A binder for this site on ornithine carbamoyltransferase has to cover nonpolar side chains scattered among charged groups and loop backbone, and any polar group it buries needs a partner to replace water. All structures here are predicted, and the changes in binding come from a computational assessment of them, not from measurement.

Target sequence: MVAALKGRDFLTLRDFSADEILEILKLAKKVKGSRNMFRGALDGRGVAMIFEKPSTRTRIFFEMAVSELGGTPIYLRPMEMQLKRGESLADTARVLSRYVSLIMARVYEYETLVDLAKWAEIPVVNGLSNINHPLQTLADLLTIWERFGRFREVKIAWIGDGDNVCNSLLVGAAKLGLNVAVATPKGYEPNKEFVDEALKEAERSGSSIEFYEDPVEAVSGADVVMTDTFVSMGMEAEAEKRLKIFLPKYQVTADLMKHAKPDAIFMHPLPAHRGQEVSAEVIDGERSAVWDQAENRLHTSKALLLMLLGSS

Starting 69-residue minibinder: RRYRVDAYLHYTDDGRRYLIVIRRYRDDDGRDRAEYVAFDWDTNEVVLELDRPDSPALYDAVKAWLERR

Backbone model:
Amino acid sequence: MVAALKGRDFLTLRDFSADEILEILKLAKKVKGSRNMFRGALDGRGVAMIFEKPSTRTRIFFEMAVSELGGTPIYLRPMEMQLKRGESLADTARVLSRYVSLIMARVYEYETLVDLAKWAEIPVVNGLSNINHPLQTLADLLTIWERFGRFREVKIAWIGDGDNVCNSLLVGAAKLGLNVAVATPKGYEPNKEFVDEALKEAERSGSSIEFYEDPVEAVSGADVVMTDTFVSMGMEAEAEKRLKIFLPKYQVTADLMKHAKPDAIFMHPLPAHRGQEVSAEVIDGERSAVWDQAENRLHTSKALLLMLLGSS
Amino acid sequence: RRYRVDAYLHYTDDGRRYLIVIRRYRDDDGRDRAEYVAFDWDTNEVVLELDRPDSPALYDAVKAWLERR
């Protein structure tokens, strides 16, 4: 039965073994290569998609992941205020468990996902939280695997803000045996709990996890150079301050990329801000894998849905 | 066109793993068909592709073929 993770929640890669993550990625390769064979695998199954934070891209690829498997995606948004005003999150989770087969939620606070999962009788999937983004990491790992054919000895250089994407990447990479070098300004390091988990996993996997202030030291010899926006949605008031802290030193430029391996790729979860975290030359250039990375959000989400729910 | 899809992870006696995906449909003549794809789970190689009249014996034959492979 392909549903080896049936009934599980997907809140953090910290909850998944290296083997479990690899199984999801193995299924994602098959789903990508034989797309039509899996149509109808979730026929008659509803999937609730709760968005506290709007995201056009997340809505589209996850809605398409459900639809391509023959399921029914149900977008739910405006009741956030009523949930916060008195409707029990537990009641909502229990009622949805009677109507749909899975809840994906994109939330402000990670604890909202924990509470949903506590009361839901169906899987809860983290679509993004303030501390992590495990769906993004699945896509990133698949993209790396497609490009290099392996995880062992692949080096990722993360440049910029130690944000929620960085936190998930550290854990996923450490578990699968990739090396990671992180360069951040002082005060913008990744979350300590995720760093501690990644370091513990690295001892078992043989992964090297390193931290720098200097982007050149991090990028040296890297197979992958990765960054994210310095100014996320909702941070517009902080934009001037953050850009002064990060720029010009933490911009991924063609000059910075020269320190990486000759065949190194650039990755970014999107949306990208050309002239901020990355130059147009790099993201639009031949080394950029961001479009394959974005496509793989669809395929890894389909694989995850199959692993958590099974076929119909 | 309506499809019913099943996916099974089959372990051979010697420990090889295959994903068997079965897409069942009704053709234009009203006959029940089954389309099979089998993947080597670890390498991602497609080792079997076929489309045949659906029957209970077909699944057993596919498993037996994978065992002897």

The binder presents three strands and a loop. Its V5, V21 and V37 cover the target loop around M37 and F38, while its W41 lies against the target helix carrying E23, K26, L27 and K30. Each variant builds on the current lead, initially this starting design.

Should F39Y and W41R be made together in the binder, predicted recognition of the target deteriorates sharply. F39 originally rests on target K30, S34 and F38, while W41 touches target V2 and those four helix residues, hydrogen bonding to E23. The variant cannot be placed reliably, so its contacts are unknown. Trading a broad ring for a positive charge beside two lysines is a likely problem, but the pair cannot separate the substitutions.

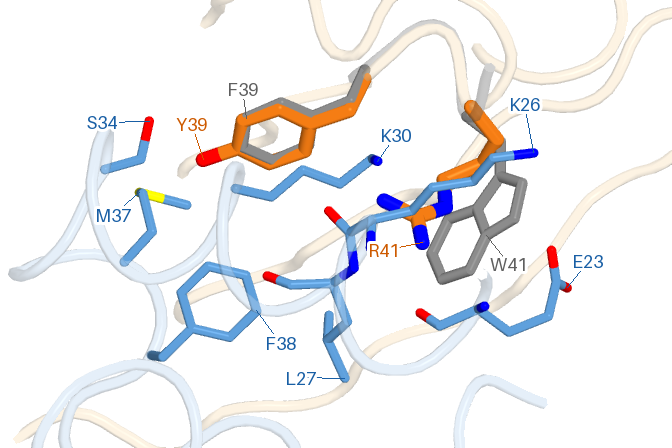
Binder W41R and F39Y laid onto the earlier pose near target E23, K26, K30 and F38, with old side chains gray, new ones orange and target residues blue. Throughout, dashed lines are the polar contacts of just the one model drawn; the text goes by what most predictions agree on, which may be fewer bonds.

With V5L and V37I in place, the binder is expected to bind worse than the current lead. Leucine keeps valine's contacts with target F38 and A41 but loses G40, and isoleucine simply stays on target M37. The added bulk finds no new partners, which suggests that greasier is not automatically better here.

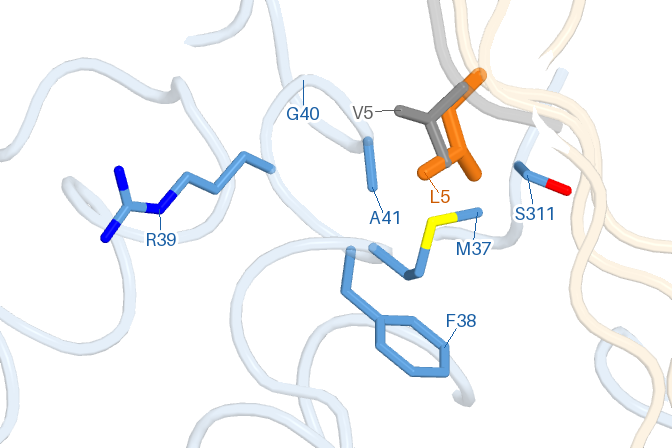
Binder V5L beside target F38, G40 and A41.

As long as N44S is included, the binder is predicted to outbind the current lead. This loop asparagine only leans on target K29. Serine retains that contact, adds K30, and hydrogen bonds to both K30 and the backbone of K26. Its short side chain probably puts a hydroxyl at a good distance from the helix. N44S is carried forward.

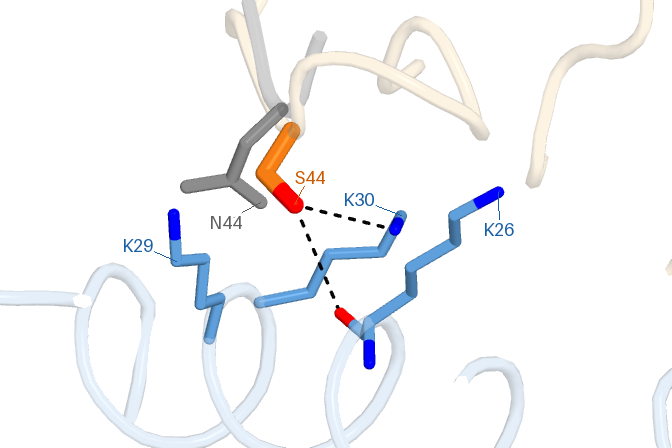
Binder N44S with target K26, K29 and K30.

Make L9D and R23Q, and modelled recognition improves. Position 9, on the first strand, only grazes target M1 and V2 either way. On the second strand, glutamine preserves arginine's contact with target M37 and its hydrogen bond to the N36 backbone, and adds one to the R39 backbone. Target R39 also gains a hydrogen bond from binder Y3 and a salt bridge from binder E35, although binder L19 and F39 lose touch with target F38. Removing a positive charge may let R39 approach, but neither substitution is tested alone. Both are kept.

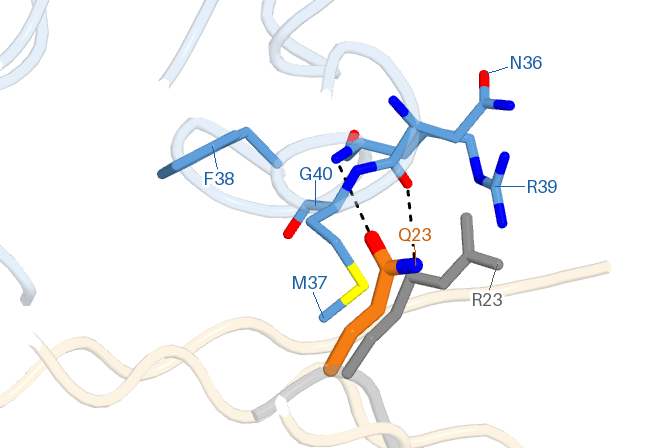
Binder R23Q along the target loop from N36 to G40.

With V37K in place, the prediction is for better binding. On the third strand, valine touches only target M37. Lysine lies against both M37 and S34 and hydrogen bonds to S34, presumably because its hydrocarbon stem can stand in for valine while its amine reaches a polar partner. The salt bridge from binder E35 to target R39 disappears, yet V37K joins the current lead.

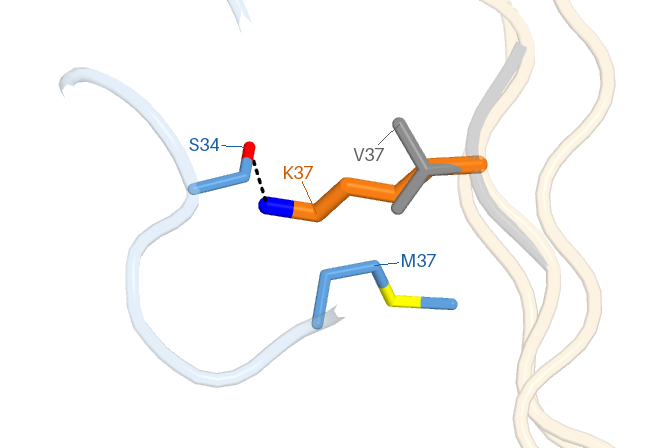
Binder V37K next to target S34 and M37.

With D42E included, computed binding tracks the current lead closely. Either acid in this binder loop forms a salt bridge with target K26, whose flexibility probably absorbs the extra methylene. D42 stays.

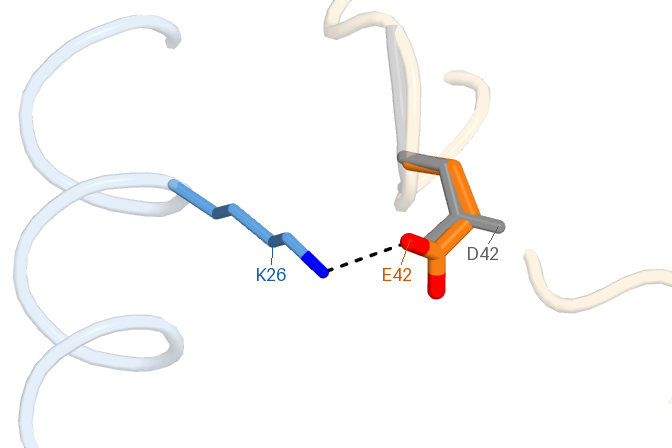
Binder D42E and target K26.

Should V5H and K37Q be introduced, predicted recognition falls steeply. Histidine still meets target F38, G40 and A41, but puts a polar ring on a nonpolar patch. Glutamine holds target M37 while giving up S34, hydrogen bond included, and binder W41 loses target L27. Either substitution could be responsible, and neither is kept.

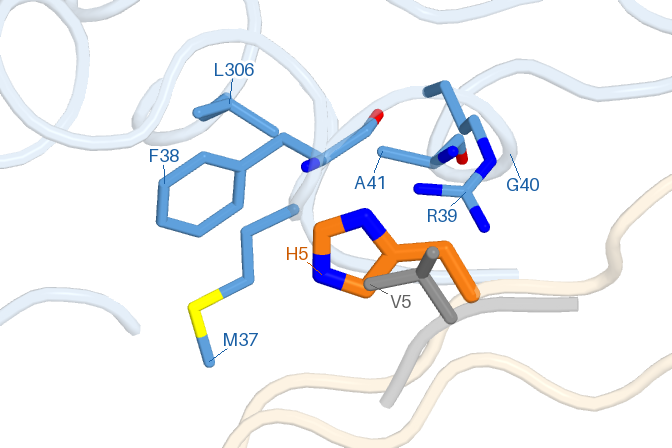
Binder V5H near target F38, G40 and A41.

With D6K in place, the binder is expected to bind far worse. The first-strand aspartate hardly reaches target S311, whereas lysine contacts S312 and hydrogen bonds to its backbone. Elsewhere, binder R17 picks up target M1 and binder W41 again loses target L27. A bond to a probably mobile chain end may be poor compensation for disturbing the tryptophan.

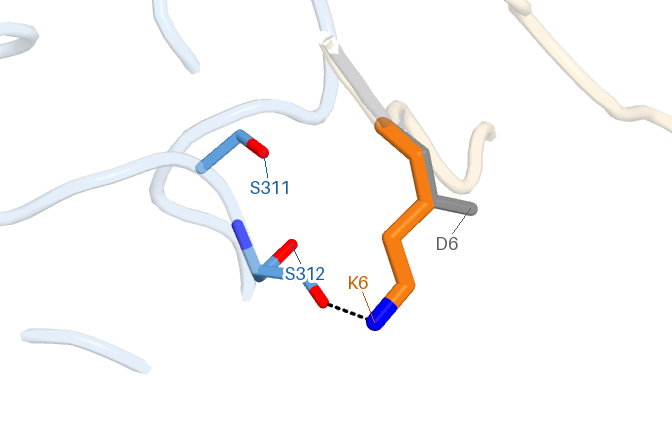
Binder D6K beside target S311 and S312.

As long as it carries Q23N, the binder is predicted to underperform the current lead. Glutamine hydrogen bonds to the target backbone at N36 and R39 and rests on M37, while asparagine merely brushes N36 and M37. The amide is the same but the chain is one carbon shorter, so reach is the likely issue.

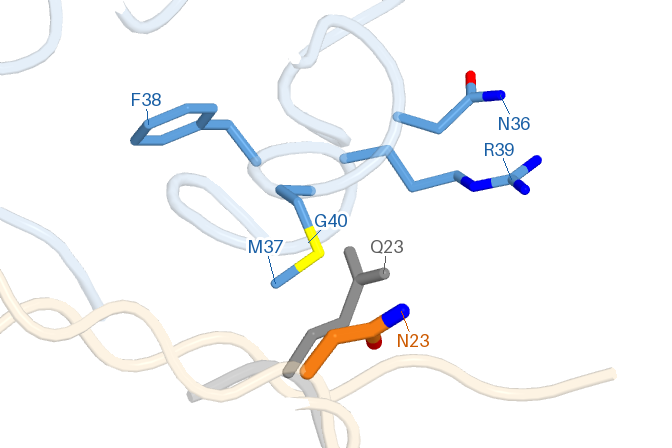
Binder Q23N with target N36, M37 and R39.

Introduce D9I and S44N, and computed recognition deteriorates badly. In the current lead, D9 touches target V2 and S44 hydrogen bonds to target K26 and K30. No trustworthy arrangement emerges for the variant. Restoring asparagine undoes an earlier gain, but the isoleucine's share of the damage is unknown.

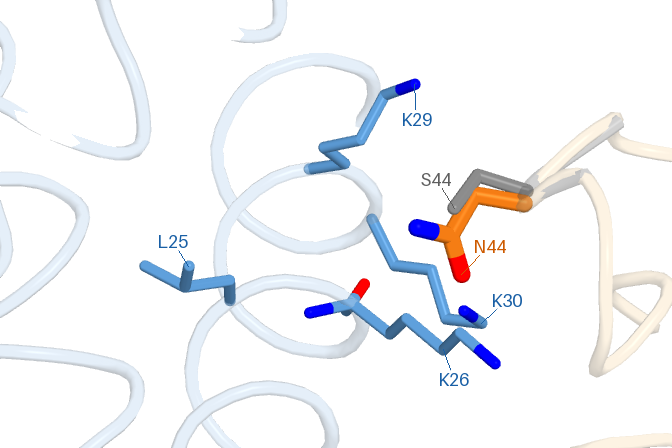
Binder S44N laid onto the earlier pose near target K26, K29 and K30.

With L19I in place, modelled binding is far weaker. The second-strand leucine sits against target K30, and the isoleucine variant has no dependable docked position. Branching closer to the backbone might crowd neighbouring side chains, though leucine's contact alone does not explain so large a loss.

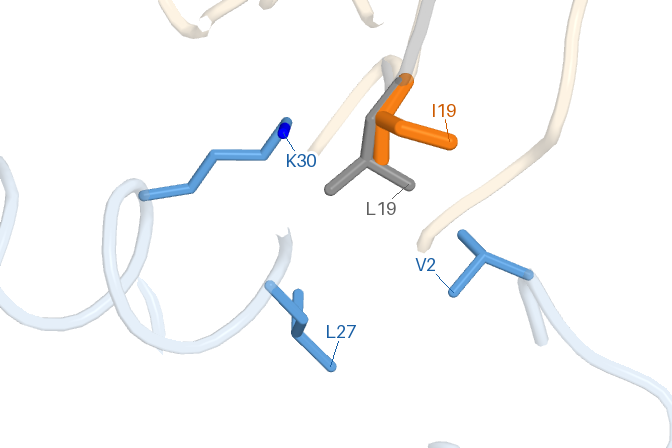
Binder L19I laid onto the earlier pose beside target V2, L27 and K30.

Carrying F39Y alone, the binder is expected to trail the current lead. The third-strand ring still covers target K30 and S34 and now hydrogen bonds to S34, but binder Y3 loses its hydrogen bond to target R39. The new bond may not repay that loss plus the cost of stripping water from the hydroxyl.

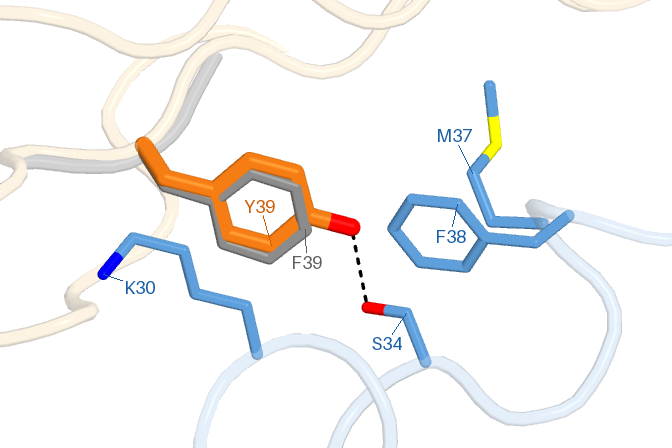
Binder F39Y among target K30, S34, M37 and F38.

Should V46K be made, predicted recognition worsens greatly. This loop position scarcely meets target S34 with either residue, and the changes appear elsewhere. Binder V5 loses target A41, binder E35 leaves target M37, and binder Q23 swaps its backbone partner from target R39 to M37. Binder A7 and F39 gain target F38 and M37, respectively. That suggests a shifted fit, but the local contacts do not say why.

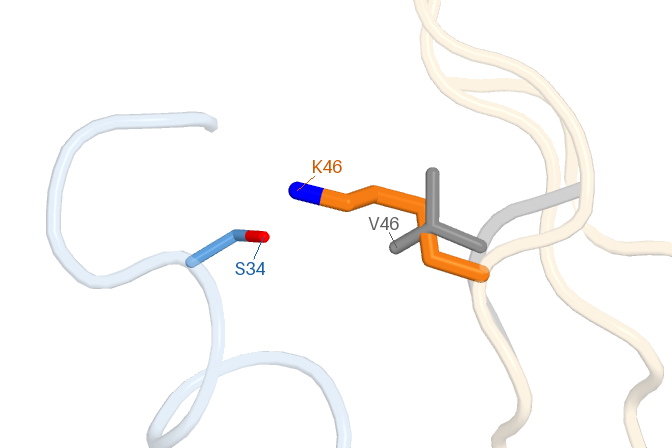
Binder V46K and target S34.

With Q23F in place, the binder is computed to bind worse. Phenylalanine lies against target M37 and R39 but cannot make glutamine's side-chain hydrogen bonds, and the bond from binder Y3 to target R39 also goes. Covering this loop seems less useful than pairing with its backbone.

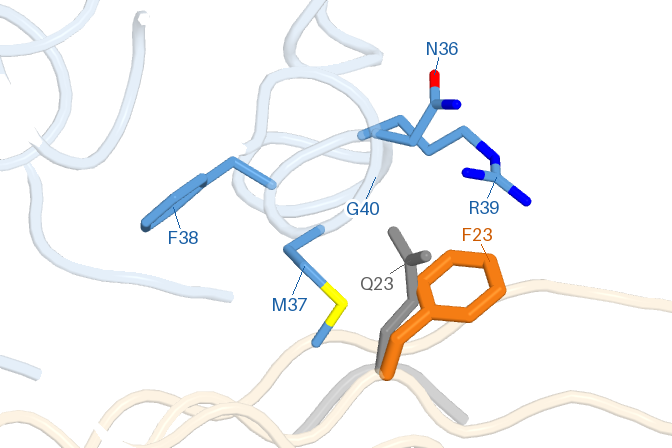
Binder Q23F near target N36, M37 and R39.

The best design overall carries L9D, R23Q, V37K and N44S. It has a confidently modelled interface and is predicted to bind far better than the start.

Final sequence: RRYRVDAYDHYTDDGRRYLIVIQRYRDDDGRDRAEYKAFDWDTSEVVLELDRPDSPALYDAVKAWLERR

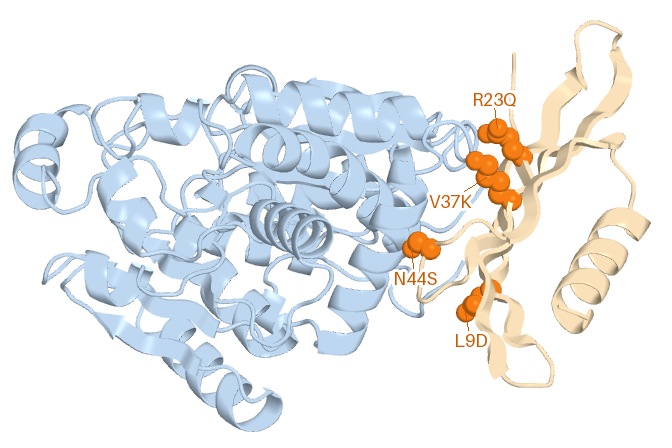
The whole final complex, with the target pale blue, the binder pale orange and side chains that differ from the start as orange spheres.

Against the target helix, the predictions favor keeping binder W41, L19 and F39 as a nonpolar group around target K30, with a small hydroxyl at binder position 44. Complementary charges flank them: binder R17 for target E23, and either acid at 42 for target K26. Along the target loop, they favor compact valine at binder position 5, a neutral hydrogen-bonding side chain with glutamine's reach at 23, and lysine at 37 to span target M37 and S34. Support for V5, W41 and D9 rests on contacts and paired substitutions, so it is less direct. In the binder, the predictions argue against lysine at 6 or 46, isoleucine at 19, tyrosine at 39, and a shorter or aromatic residue at 23.